The starting design is a 70-residue minibinder that lays two helices against a CheY chemotaxis protein, or CheY-like receiver domain, from Lishizhenia.

Target sequence: MQLDRNKILLIDDNEITNFCNKDIIGDLNIFNEILAFTSPGETLDYLKSLFENKKDIPAIFIVDVKMPEMDGFELIDEIDELFEEHDFELMPLFFILTTSNHKRDYEQFDKTPQAKEYITKPLSEEKLKEMLSKFSFLD

Starting binder: SLLEELEDVIEQIDLVIADRVMAQERFQRRVEAGLGEKFRDQFIELMSMIEKRYPELIEEKEEVKEEIAQ

Binder helix 1 runs from the target's loop residues K66, T99, K121 and P122 to its acidic D23 and D27. Helix 2 covers the target's helical I16, F19 and C20. Every structure and outcome here comes from computation, and none from measurement. Each step mutates the binder and is compared with the incumbent, the best design so far.

## Step 1: Q42G

What does Q42G do in helix 2? Predicted affinity falls sharply. Q42 rests against the target's F19 and hydrogen-bonds to its D23, whereas the variant cannot be placed reliably. Glycine offers neither interaction and may also loosen the helix.

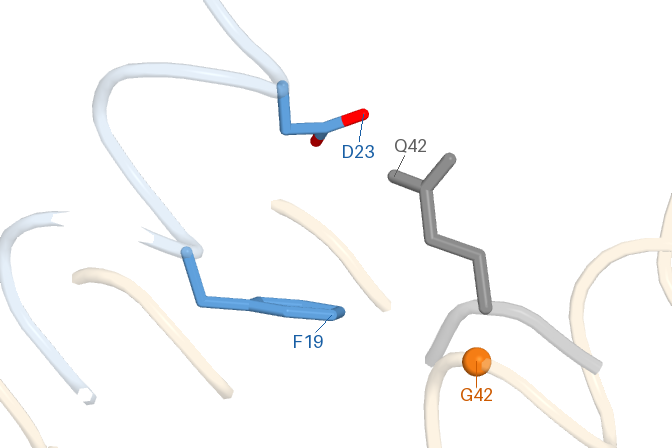
Q42G near the target's F19 and D23, with the old side chain gray, the new one orange and target residues blue. These views use one predicted model apiece and draw its polar contacts as dashes; the discussion ignores those that don't recur across predictions.

## Step 2: Q42H

And Q42H, at the same position? It is computed to be strongly unfavorable, and the binding mode is again uncertain. Histidine could in principle replace glutamine's contacts with the target's F19 and D23, but its stiffer ring may not fit these surroundings.

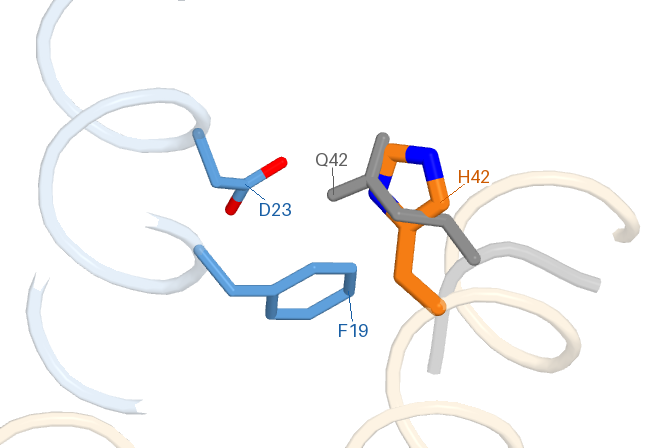
Q42H beside the target's F19 and D23.

## Step 3: D8W

How does D8W fare in helix 1? It underperforms by a wide margin in silico. D8 forms a salt bridge with the target's K66, while the variant finds no dependable position. Replacing a small charged partner with a bulky neutral ring is the likely cause.

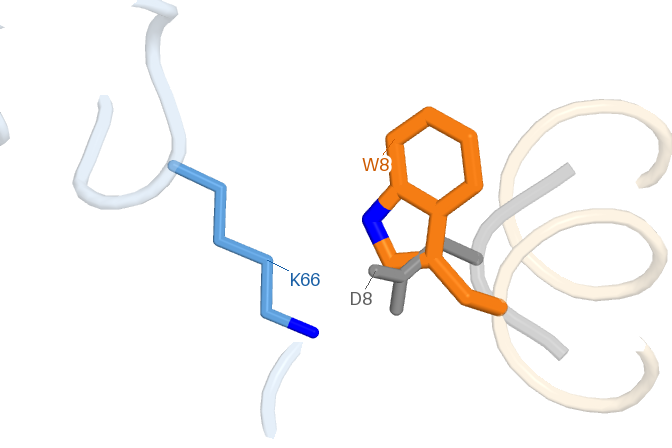
D8W, laid onto the earlier design's pose, with the target's K66.

## Step 4: L15E/R26H

What follows from L15E/R26H, both in helix 1? The pair is predicted to be highly deleterious. L15 lies against the target's K121, and R26 pairs with its D23 and D27 while touching I24. The variant's placement is unresolved. Histidine is shorter and mostly uncharged, but either mutation could be responsible.

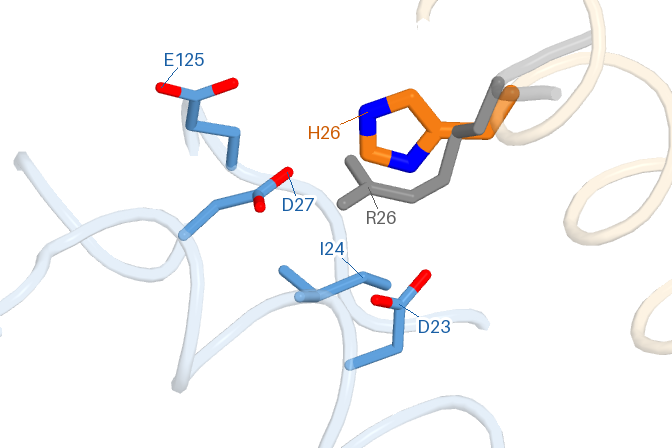
R26H, laid onto the earlier design's pose, with the target's D23, I24, D27 and E125.

## Step 5: R26L

Can R26L stand in for the arginine? Predicted affinity falls steeply, and no clear binding mode emerges. Leucine might suit the target's I24, but it cannot form salt bridges with D23 and D27. This suggests that position 26 needs charge and reach.

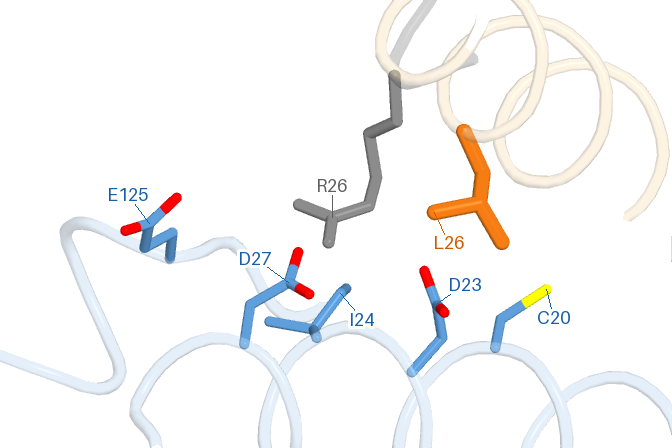
R26L with the target's C20, D23, I24, D27 and E125.

## Step 6: E11A/E45D

What about E11A/E45D, one mutation in each helix? Together they are computed to be very unfavorable. E11 has a salt bridge to the target's K66 and a hydrogen bond to T99, while A11 only grazes T99. D45 loses E45's contact with the target's F19. Both replacements seem too short, though their effects cannot be separated.

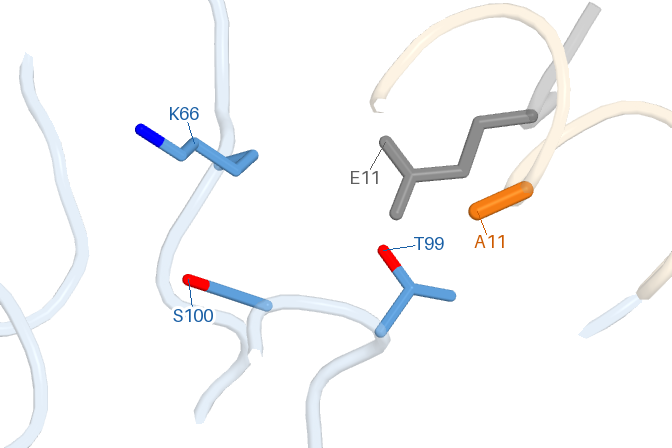
E11A with the target's K66, T99 and S100.

## Step 7: D19Q/Q42H

What happens when both helices change through D19Q/Q42H? The variant outperforms the starting design in silico and becomes the incumbent. Like D19, Q19 hydrogen-bonds to the target's T17 and touches C20. H42 leans on the target's F19 and D23, without glutamine's hydrogen bond.

Q42H alone did poorly, so D19Q makes the difference when histidine is present. Perhaps removing a negative charge helps near this acidic surface. D19Q is not tested alone, so whether H42 adds anything is unknown.

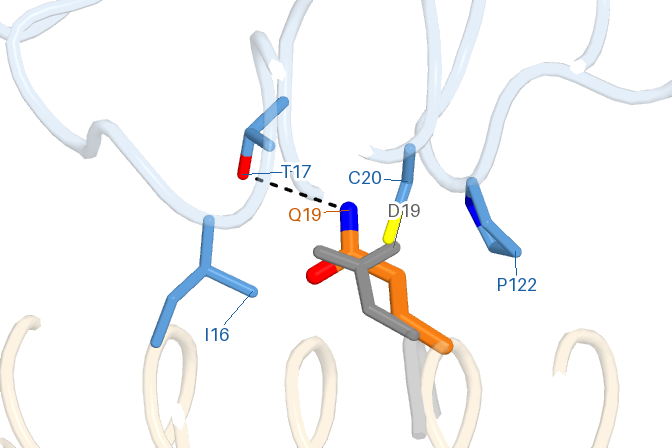
D19Q with the target's I16, T17, C20 and P122.

## Step 8: E11Q/R30K

How much do the conservative helix 1 mutations E11Q/R30K matter? Predicted affinity falls a long way. Q11 gives up E11's hydrogen bond and only brushes the target's T99, while K30 keeps R30's salt bridges to D23 and D27. New contacts, from binder E4 to target H102 and binder L15 to target T99, do not compensate. The lost bond may matter, but neither mutation is isolated.

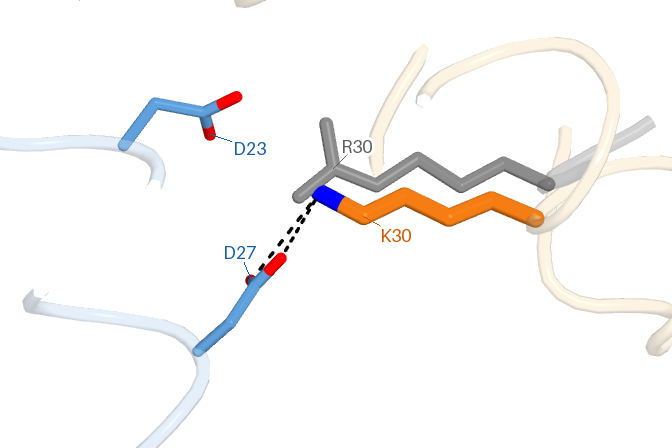
R30K facing the target's D23 and D27.

## Step 9: R26N/M49Q

What do the amides of R26N/M49Q bring? They are predicted to be severely deleterious, and the complex becomes uncertain. In the incumbent, R26 adds a hydrogen bond with the target's D23 backbone to its salt bridges, and M49 in helix 2 covers the target's E15, I16 and F19. Losing either the charge or the nonpolar cover could explain the result.

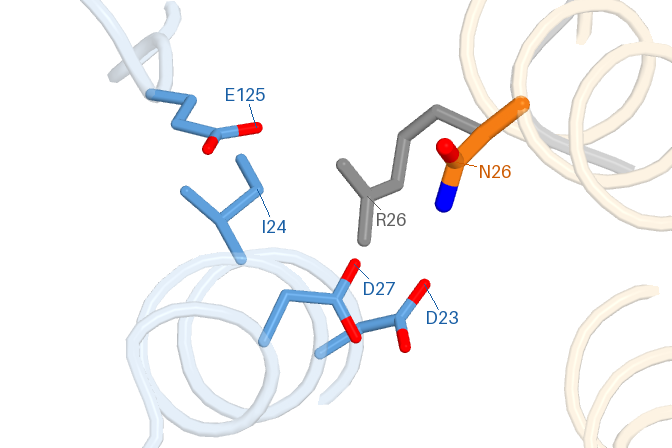
R26N with the target's D23, I24, D27 and E125.

## Step 10: R30N

How does R30N compare in helix 1? It underperforms heavily in silico. R30 pairs with the target's D23 and D27, whereas short, neutral N30 makes no lasting contact. Binder R26 also shifts, losing its backbone hydrogen bond and its contact with the target's I24. The inference is that R30 both holds the acidic patch and helps position its neighbor.

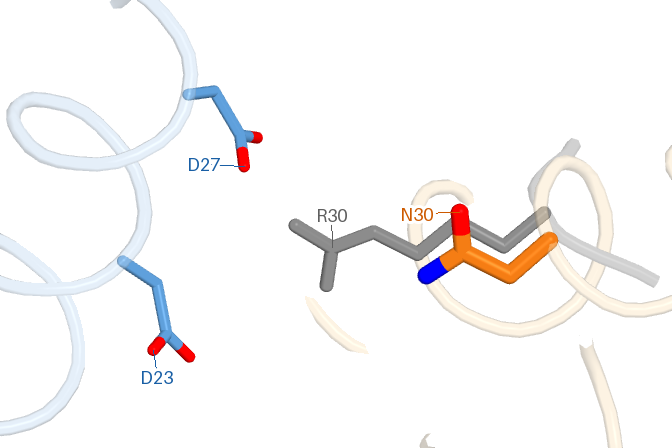
R30N near the target's D23 and D27.

## Step 11: E11L/R30K

Where does E11L/R30K leave the design? Predicted affinity falls, though less than with E11Q/R30K. L11 trades E11's hydrogen bond for packing against the target's T99, and K30 keeps the salt bridge to D27 but not D23. With lysine at 30, leucine seems to suit position 11 better than glutamine, perhaps because it sits more firmly on T99.

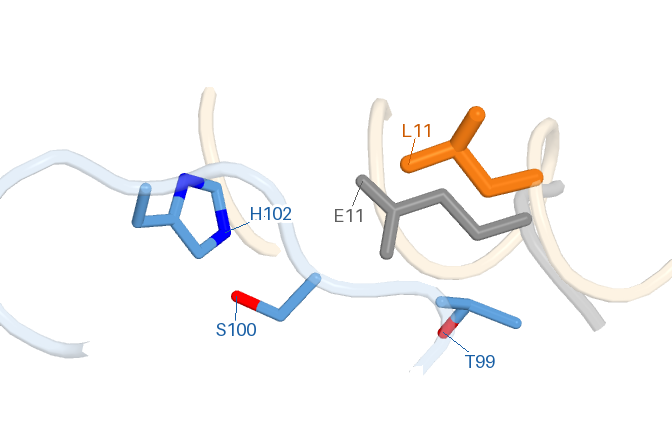
E11L with the target's T99, S100 and H102.

## Step 12: E4S

What does E4S do near the start of helix 1? It is predicted to be beneficial, and joins D19Q/Q42H in the new incumbent. E4's salt bridge to the target's R104 disappears, and S4 has no persistent partner. Elsewhere, binder L15 meets the target's T99, A18 meets P122, and R26 gains a salt bridge to E125. Releasing the helix's end may let the rest settle more closely.

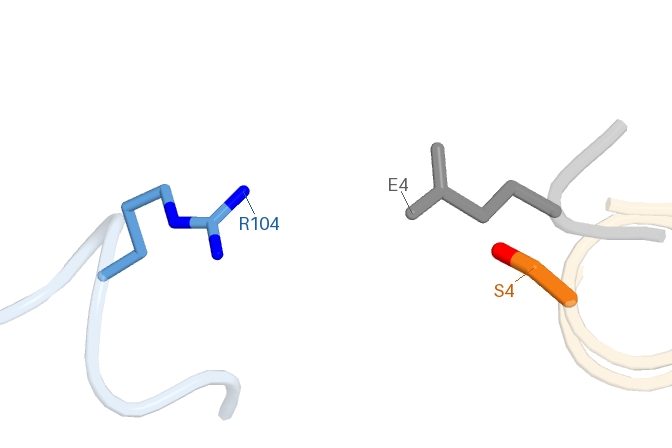
E4S and the target's R104.

## Step 13: R26H

And R26H by itself, on this incumbent? It is computed to be markedly unfavorable, with no trustworthy placement. R26 now pairs with the target's D23, D27 and E125 and touches I24. Like leucine and asparagine, histidine probably lacks the length and steady positive charge this cluster calls for.

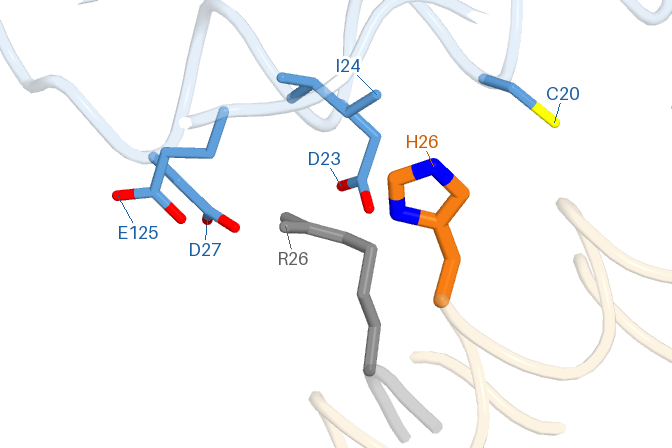
R26H with the target's C20, D23, I24, D27 and E125.

## Step 14: M22I/I50K

What comes of M22I/I50K, in helices 1 and 2? Predicted affinity falls greatly. I22 retains M22's contact with the target's P122, but K50 only skims the target's I16, which I50 covered. Binder Q19 and R53 also lose I16, despite new hydrogen bonds from binder H42 to target D23 and binder E51 to target N14. A charge beside nonpolar I16 is the likelier cause, although M22I is not excluded.

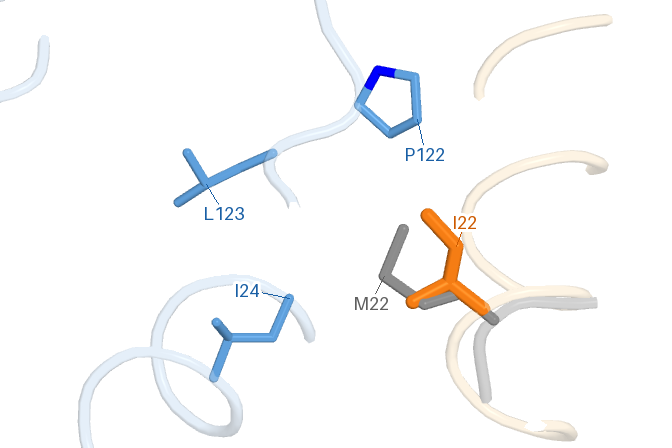
M22I with the target's I24, P122 and L123.

## Step 15: Q12D/K65E

Do the added acids of Q12D/K65E change anything? The pair is predicted to be neutral, and the incumbent stays. Neither Q12 in helix 1 nor K65 in helix 2 holds on to the target. D12 just grazes the target's T99 and E65 stays clear, so both positions appear peripheral.

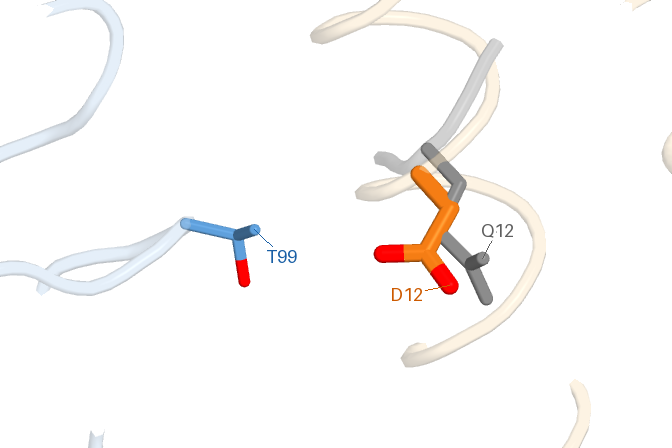
Q12D near the target's T99.

## Step 16: L15W

How does the larger side chain of L15W fare in helix 1? It underperforms substantially in silico. L15 nestles against the target's T99, K121 and P122, while W15 exchanges P122 for T17. Binder Q19 loses its hydrogen bond to T17 and its contact with I16. New contacts appear toward the ends of the interface, but the ring seems to displace a useful neighbor.

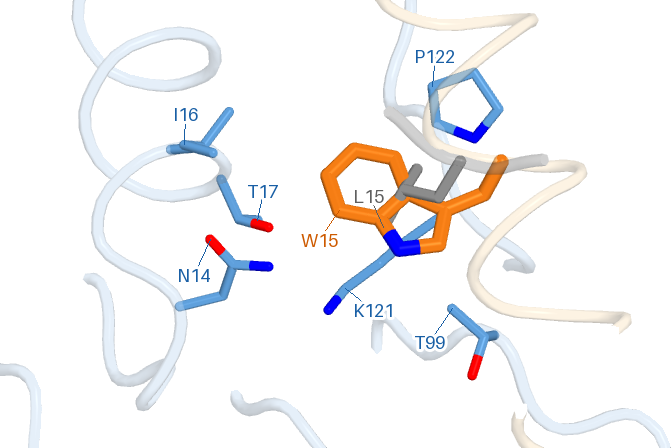
L15W with the target's N14, I16, T17, T99, K121 and P122.

## The resulting design

The best design carries E4S/D19Q/Q42H. Its predicted affinity is far above the starting design's, and its interface is modelled with confidence.

Final binder: SLLSELEDVIEQIDLVIAQRVMAQERFQRRVEAGLGEKFRDHFIELMSMIEKRYPELIEEKEEVKEEIAQ

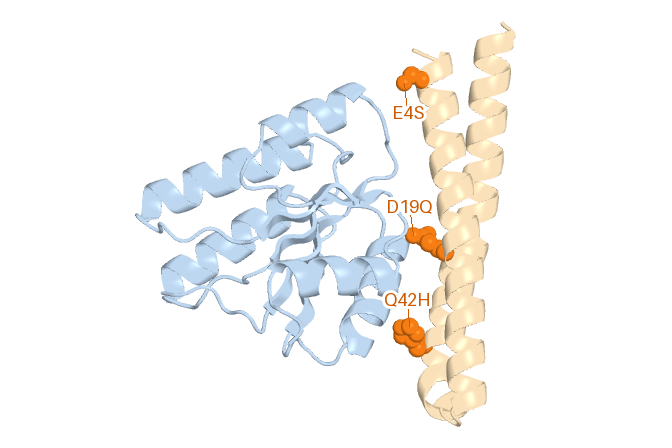
The final complex, with the target pale blue, the binder pale orange and the side chains that differ from the start as orange spheres.

Against the target's acidic D23, D27 and E125, the predictions favor long, positive side chains: arginine at binder positions 26 and 30. Over the target's I16, F19 and C20, they favor keeping nonpolar L46, M49 and I50, flanked by E45 and R53, although that evidence comes from contacts and paired mutations. Binder Q19 supplies a neutral hydrogen-bonding partner for the target's T17, and H42 is favored only in its company.

Along the target's loops, the predictions favor binder D8 opposite K66, E11 beside T99, and moderately sized L15, with A18 and M22, around P122. Serine is preferred to glutamate at position 4, even at the cost of a salt bridge. They disfavor short or neutral replacements for the arginines, tryptophan at 8 or 15, glycine at 42 and, more tentatively, polar replacements at 49 and 50.